Interviewer: A glutamate sits on a strand near a tyrosine and a phenylalanine, in a site on the transcriptional activator HlyU from Nitrosomonadaceae. The binder is an antibody Fv, numbered sequentially along each chain.

The target, possibly one domain of the protein, is: MNAEYKGYKITAWAERDDTTGLWNGRYRILDEKGVVAYESFAEPTDDESKAHEAASAKARAWVDEQ

The starting heavy and light chains are: VH: EVQLVQSGAEVKKPGSSVKVSCKASGGTFSYSYNSWVRQAPGQGLEWMGVIDLLNGITNYAQKFQGRVTITADESTSTAYMELSSLRSEDTAVYYCARGGSFTYSILYWGQGTLVTVSS VL: NFMLTQPHSVSESPGKTVTISCTRSSGSIGDDLVQWYQQRPGSAPTTVIYENYRRLSGVPDRFSGSIDSSSNSASLTISGLKTEDEADYYCQSADYSVNSGVFGGGTKLTVL

Backbone model:
Amino acid sequence: MNAEYKGYKITAWAERDDTTGLWNGRYRILDEKGVVAYESFAEPTDDESKAHEAASAKARAWVDEQ
Amino acid sequence: EVQLVQSGAEVKKPGSSVKVSCKASGGTFSYSYNSWVRQAPGQGLEWMGVIDLLNGITNYAQKFQGRVTITADESTSTAYMELSSLRSEDTAVYYCARGGSFTYSILYWGQGTLVTVSS
Amino acid sequence: NFMLTQPHSVSESPGKTVTISCTRSSGSIGDDLVQWYQQRPGSAPTTVIYENYRRLSGVPDRFSGSIDSSSNSASLTISGLKTEDEADYYCQSADYSVNSGVFGGGTKLTVL
């Protein structure tokens, strides 16, 4: 899911790790020029929706500290 | 699994340019990143730059800014790296590399292309 | 800008365990993902570990990656050493403040 937040573009998604059966929330943050400013993942969870929410929250937290 | 096949070795004169190609097979060309890394003889690995294969946006190490151009052609699944104003210090093996979900995480490497710059 | 420092060389006997360290000079090692590459003499690098601890498909499980925030370092551990493990090993992370990959200086592993 793409969202604009304080001048950044945030993409957050969840990927299932078939080895663990858990969901990894992942995020990418683009600056105004479309360059990756940061990207990482959130703690794995057993729920796809919660993984997505955790990734989105971590991305917003990163932006808040810039 | 992704395989990356690079163009052959080149001998260049100082002041000229070189363009190395990197053809990918397997996996999806889009939704990934293609990086270039070089290694001078007897030296370590040096990151040069990356292209986002989805949107074509590039990012270069400061050392190469203004001399390196990275491009991609989705129709042929081929990425290119061009280095201009060559000098002897640019003699190196040039590797193309393909990431996964993240920009700087390299999963697959090409075989390397030796570029020799000599007078 | 940060640097990644590796020992220049390490050695150990076949069947034993070796750990190669990768220490980050500033900022936290845990902030940015760490990869490990193996390069045998005359060959291209290959990825053994990505995203701190994940093995690339086909990499034996005797290779493992770890992060130690107290020493601000990542480590590659190779158990059950084989002579074919003799290679140069590079750690790599990213510095998003300058939009660049960052490589460690490399470690020559000798198996003797």

What kind of evidence is there?

Designer: Every structure and binding outcome here is computed, and none is measured.

Interviewer: The first round is light Tyr96→Gly, in CDR-L3. What does the tyrosine do?

Designer: It lies along target Val36, Ala37, Tyr38 and Glu39, and hydrogen-bonds to that glutamate. The substitution is predicted to be severely damaging. No reliable pose emerges, probably because glycine supplies neither the ring's surface nor its hydroxyl. The start remains the incumbent, the best design so far and the base for the next round.

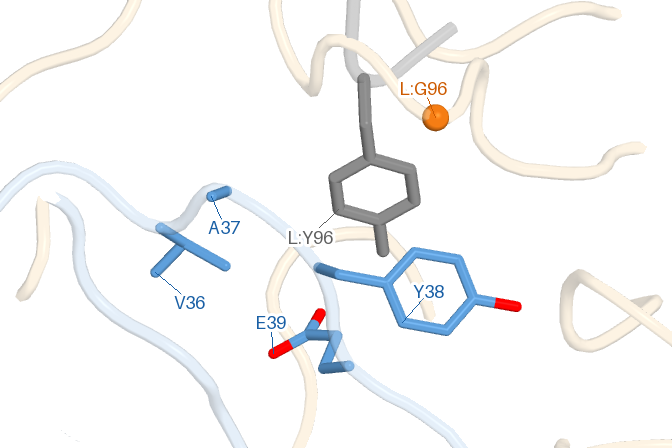
Light Tyr96→Gly beside target Val36 to Glu39, with the old side chain gray, the new one orange and target residues blue. Here and below, any dashes link polar atoms that lie close in one sampled model; a bond that most other predictions lack is treated as absent in the text.

Interviewer: What about light Leu33→Asp, in CDR-L1?

Designer: The leucine rests against target Phe41. Aspartate is predicted to be tolerated, with no real change, so it is not kept. It still meets Phe41, although light Tyr96 loses target Ala37. This position apparently does not demand a hydrophobic residue.

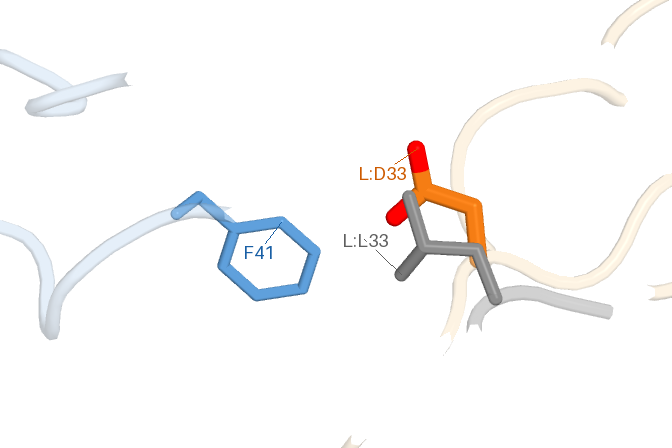
Light Leu33→Asp beside target Phe41.

Interviewer: And the pair heavy Ile57→Ser/Ser101→Arg?

Designer: Ile57, in CDR-H2, covers target loop residues Gly34 and Val35. Ser101, in CDR-H3, hydrogen-bonds to target Glu15 and has a backbone bond with Arg28. Together the substitutions are predicted to be damaging. Arginine keeps the backbone bond, reaches target Trp13 and forms a salt bridge with Glu15, but the new serine hardly reaches the loop. Lost packing may outweigh those gains, though neither change is isolated.

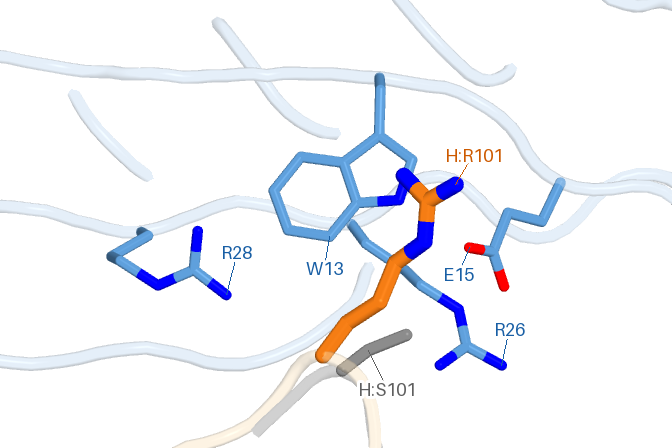
Heavy Ser101→Arg with target Trp13, Glu15, Arg26 and Arg28.

Interviewer: How does heavy Tyr104→Val fare?

Designer: This CDR-H3 tyrosine only grazes target Glu39. Its replacement is predicted to be damaging. Valine grazes Glu39 too, and heavy Thr103 gains packing there, so the contacts do not explain the loss.

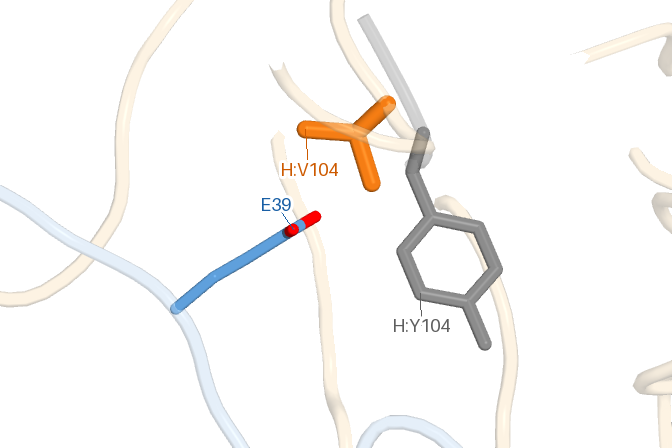
Heavy Tyr104→Val near target Glu39.

Interviewer: Next door, what happens with heavy Thr103→Phe?

Designer: Threonine holds target Glu39 through both a backbone and a side-chain hydrogen bond. Phenylalanine is predicted to be very damaging, and the complex has no dependable pose. Losing the hydroxyl while adding a bulky ring is the likely cause.

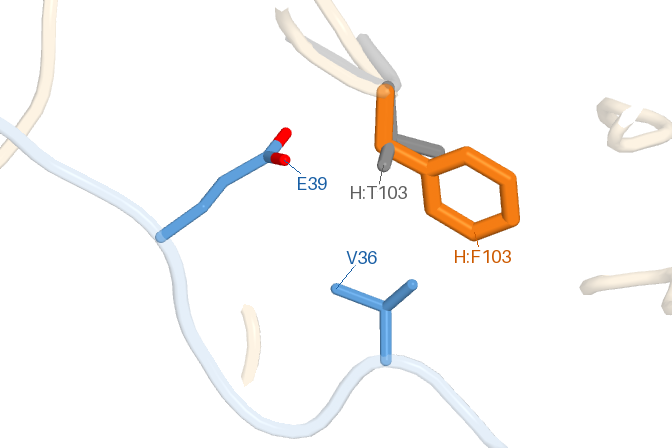
Heavy Thr103→Phe with target Val36 and Glu39.

Interviewer: What comes of light Leu33→Phe/Asn99→Arg?

Designer: Leu33 sits against target Phe41, while Asn99, in CDR-L3, just brushes target Val35 and Val36. The pair is predicted to be advantageous and becomes the incumbent. Phenylalanine keeps the Phe41 contact, and arginine lies on Val35 and forms a salt bridge with target Asp31. Aromatic packing and charge pairing could both help, but the credit cannot be divided.

Elsewhere, heavy Phe102 reaches target Trp13, light Asp31 gains a backbone bond to target Ser40, and light Tyr53 bonds to target Asp17. Heavy Tyr33 loses its hold on target Arg28, and heavy Ser101 its bond to Glu15.

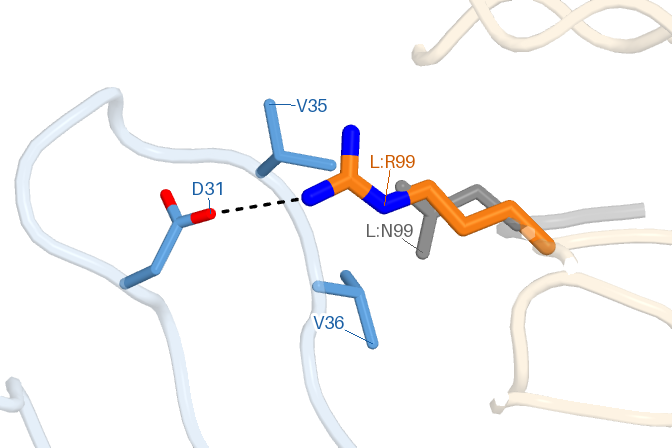
Light Asn99→Arg with target Asp31, Val35 and Val36.

Interviewer: On that background, what does heavy Phe102→Lys do?

Designer: The CDR-H3 ring contacts target Trp13, Arg26, Glu39 and Ser40. Lysine is predicted to be severely damaging. It retains packing only with Glu39 and brings a positive charge near Arg26, so it probably trades broad contact for repulsion.

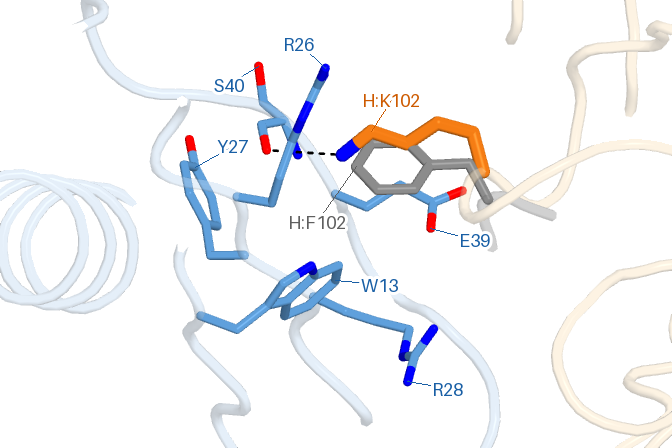
Heavy Phe102→Lys with target Trp13, Arg26, Glu39 and Ser40.

Interviewer: And light Asn52→Asp, in CDR-L2?

Designer: Asparagine makes glancing contact with target Phe41. This substitution is predicted to be damaging. Aspartate has no consistent target partner, and so small a contact change leaves the reason unclear.

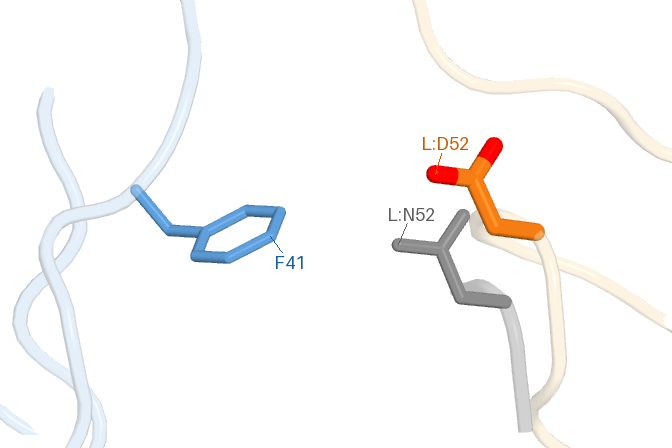
Light Asn52→Asp near target Phe41.

Interviewer: Heavy Thr103→Met replaces the threonine bonded to target Glu39. What follows?

Designer: The round is predicted to be damaging. Methionine preserves the backbone bond and reaches target Val36, but the side-chain bond disappears, and light Arg99 comes off target Val35. Added hydrophobic contact seems a poor exchange for the hydroxyl.

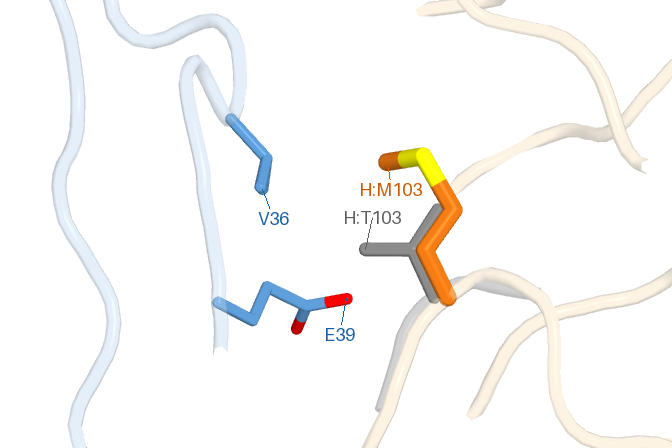
Heavy Thr103→Met with target Val36 and Glu39.

Interviewer: How about light Asp31→Tyr/Tyr96→Trp?

Designer: Light Asp31, in CDR-L1, makes backbone bonds with target Tyr38 and Ser40. Tyr96 lies against Tyr38 and Glu39 and bonds to the latter. The combination is predicted to be strongly damaging. The backbone bonds survive, and light Arg99 adds a bond to the backbone of target Val36. Tryptophan covers Val36 through Glu39 without bonding to the glutamate, and light Tyr53 loses its bond to target Asp17. Those missing bonds may matter, but either substitution could be responsible.

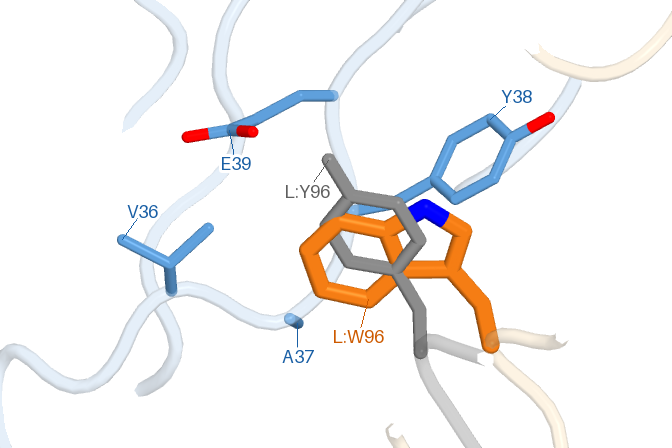
Light Tyr96→Trp along target Val36 to Glu39.

Interviewer: What of heavy Asn59→Asp, in CDR-H2?

Designer: Asparagine scarcely meets target Val35. Aspartate is predicted to be tolerated, about level with the incumbent, which stays. It settles against Val35, while light Glu51 ends up near the like charge of target Glu15. These effects may cancel, or both may be minor.

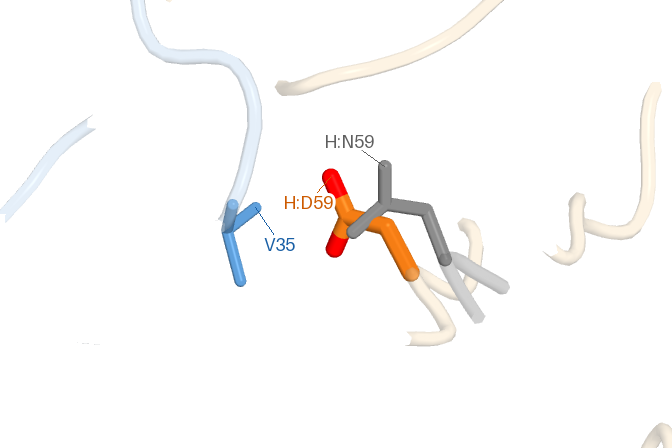
Heavy Asn59→Asp beside target Val35.

Interviewer: In the same loop, what does heavy Ile57→Leu give?

Designer: In the incumbent, isoleucine leans only on target Gly34. Leucine is predicted to be advantageous and is carried forward. It touches both Gly34 and Val35, suggesting that a hydrophobic side chain branching farther from the backbone fits this target loop better.

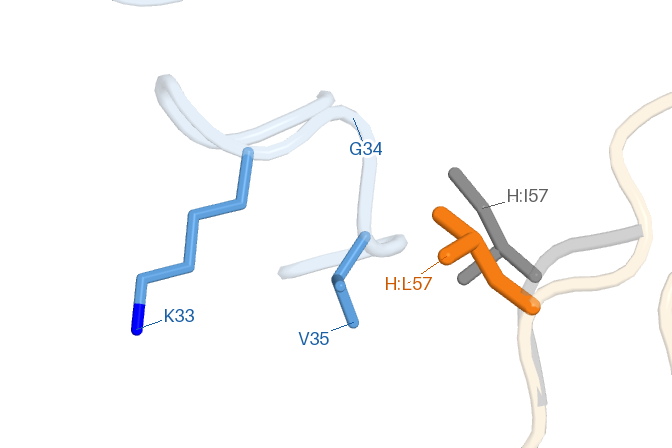
Heavy Ile57→Leu with target Lys33, Gly34 and Val35.

Interviewer: And heavy Gly99→Ala, in CDR-H3?

Designer: Glycine has no stable contact with the target. The added methyl is predicted to be tolerated but neutral, and is not adopted. Alanine finds no partner either, which may be why little changes, although heavy Tyr33 meets target Val36 and heavy Ser101 regains its bond to target Glu15.

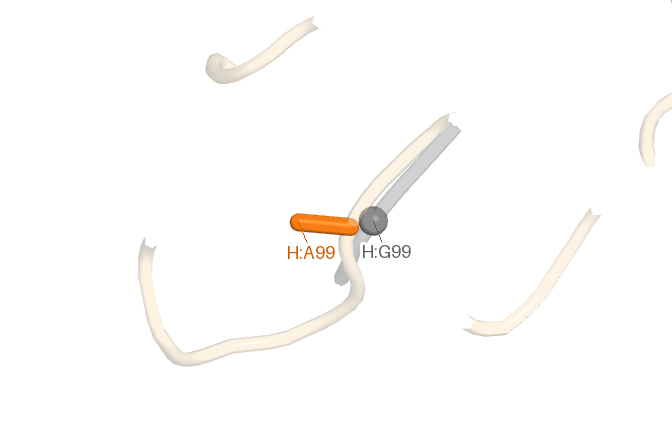
Heavy Gly99→Ala, with no target residue close enough to draw.

Interviewer: What happens with light Glu51→Trp?

Designer: This CDR-L2 glutamate forms a salt bridge with target Arg26 while sitting near target Glu15. Tryptophan is predicted to be highly damaging. It contacts target Phe41 and the pose shifts, with heavy Phe102 leaving target Trp13 and light Asp31 losing its backbone bond to Ser40. The lost bridge and extra bulk probably outweigh any relief from repulsion.

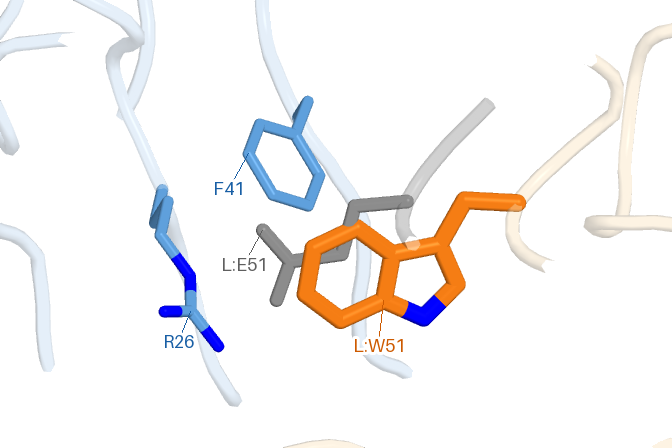
Light Glu51→Trp with target Arg26 and Phe41.

Interviewer: How does heavy Thr103→Tyr compare with the incumbent?

Designer: Threonine still has its backbone and side-chain bonds to target Glu39. The substitution is predicted to be severely damaging. Tyrosine touches target Val36 and keeps only the backbone bond, while light Arg99 loses target Val35. With methionine also unfavorable and both rings more so, the position seems to need a hydroxyl on a small side chain.

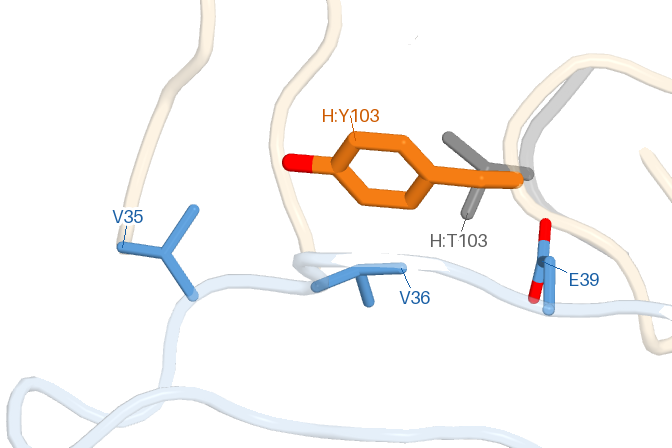
Heavy Thr103→Tyr with target Val35, Val36 and Glu39.

Interviewer: And light Tyr96→Asn?

Designer: The tyrosine rests on target Tyr38 and Glu39 and bonds to the glutamate. Asparagine is predicted to be very damaging. It retains packing with Tyr38 but bonds to the backbone of Glu39 instead, and light Asp32 loses its bond to Tyr38. A short polar group apparently cannot reproduce tyrosine's reach and surface.

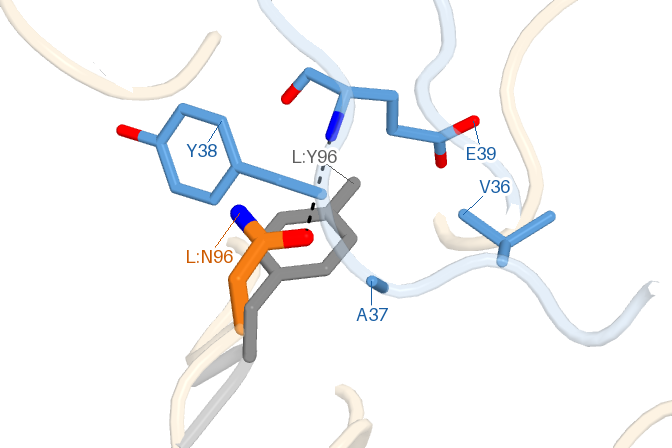
Light Tyr96→Asn along target Val36 to Glu39.

Interviewer: What does heavy Ser101→Gln do?

Designer: Serine now has just its backbone bond with target Arg28. Glutamine is predicted to be advantageous, giving a new incumbent. It keeps that bond, lies against target Trp13 and hydrogen-bonds to Glu15 and Arg26, while light Phe33 gains contact with Arg26. Its amide can both donate and accept, which probably suits these opposite charges. Serine is shorter, and arginine's side chain only donates.

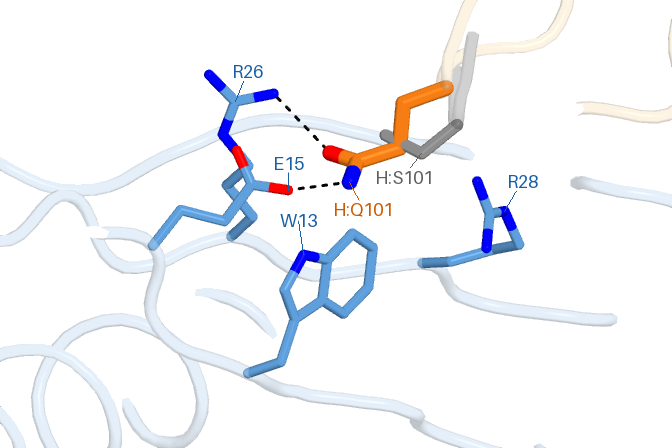
Heavy Ser101→Gln with target Trp13, Glu15, Arg26 and Arg28.

Interviewer: What about heavy Tyr33→Phe/light Tyr96→Leu?

Designer: Heavy Tyr33, in CDR-H1, only skims target Arg28, Val36 and Glu39. Light Tyr96 covers Val36, Tyr38 and Glu39, with its usual hydrogen bond. The pair is predicted to be severely damaging, leaving no trustworthy pose. The other light Tyr96 variants make leucine the likelier cause, but the heavy substitution may contribute.

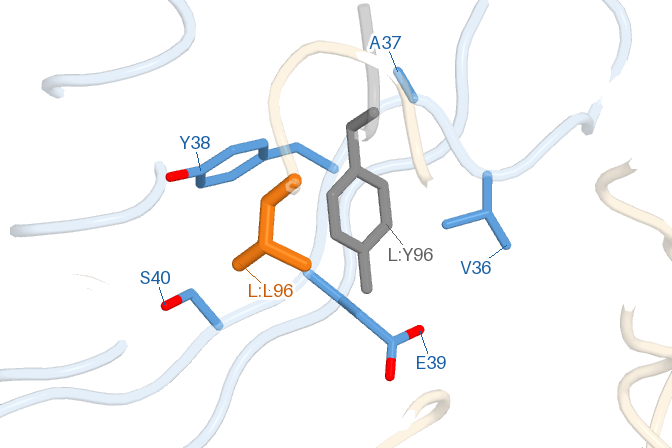
Light Tyr96→Leu along target Val36 to Ser40.

Interviewer: Which design ranks best overall?

Designer: The one carrying heavy Ile57→Leu/Ser101→Gln and light Leu33→Phe/Asn99→Arg. Together these are predicted to be strongly advantageous over the start, with a confidently modelled interface.

Its sequences are: VH: EVQLVQSGAEVKKPGSSVKVSCKASGGTFSYSYNSWVRQAPGQGLEWMGVIDLLNGLTNYAQKFQGRVTITADESTSTAYMELSSLRSEDTAVYYCARGGQFTYSILYWGQGTLVTVSS VL: NFMLTQPHSVSESPGKTVTISCTRSSGSIGDDFVQWYQQRPGSAPTTVIYENYRRLSGVPDRFSGSIDSSSNSASLTISGLKTEDEADYYCQSADYSVRSGVFGGGTKLTVL

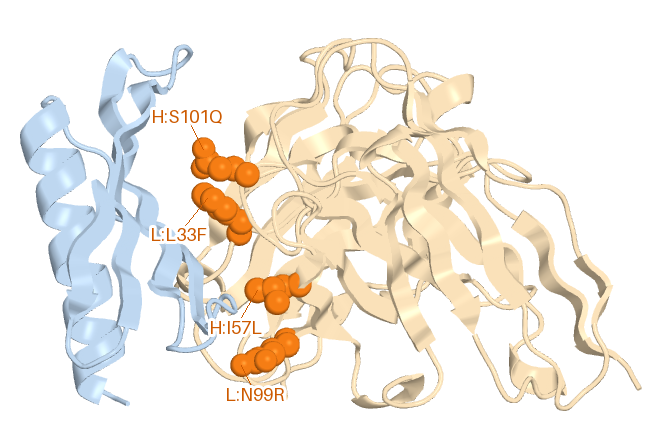
The whole final complex, with the target pale blue, the binder pale orange and side chains that differ from the start as orange spheres.

Interviewer: So what does this target want from a binder?

Designer: The predictions favor hydrogen bonds to target Glu39 from a small threonine at heavy 103 and a tyrosine at light 96, whose ring also covers the strand. Backbone bonds from light Asp31 to target Tyr38 and Ser40 extend that grip. Around target Trp13, Glu15 and Arg26, they favor an aromatic ring at heavy 102, a long neutral amide at heavy 101, and an acid at light 51 to pair with the arginine. Leucine at heavy 57 suits the target loop at Val35. Light Phe33 against target Phe41 and light Arg99 beside target Asp31 are favored as a pair.

They argue against bulk at heavy 103 or light 51, a positive charge at heavy 102, and replacing light Tyr96. Heavy Tyr104 and light Asn52 also seem worth keeping despite their faint contacts. Around Glu39, extra packing does not appear to repay a lost hydrogen bond.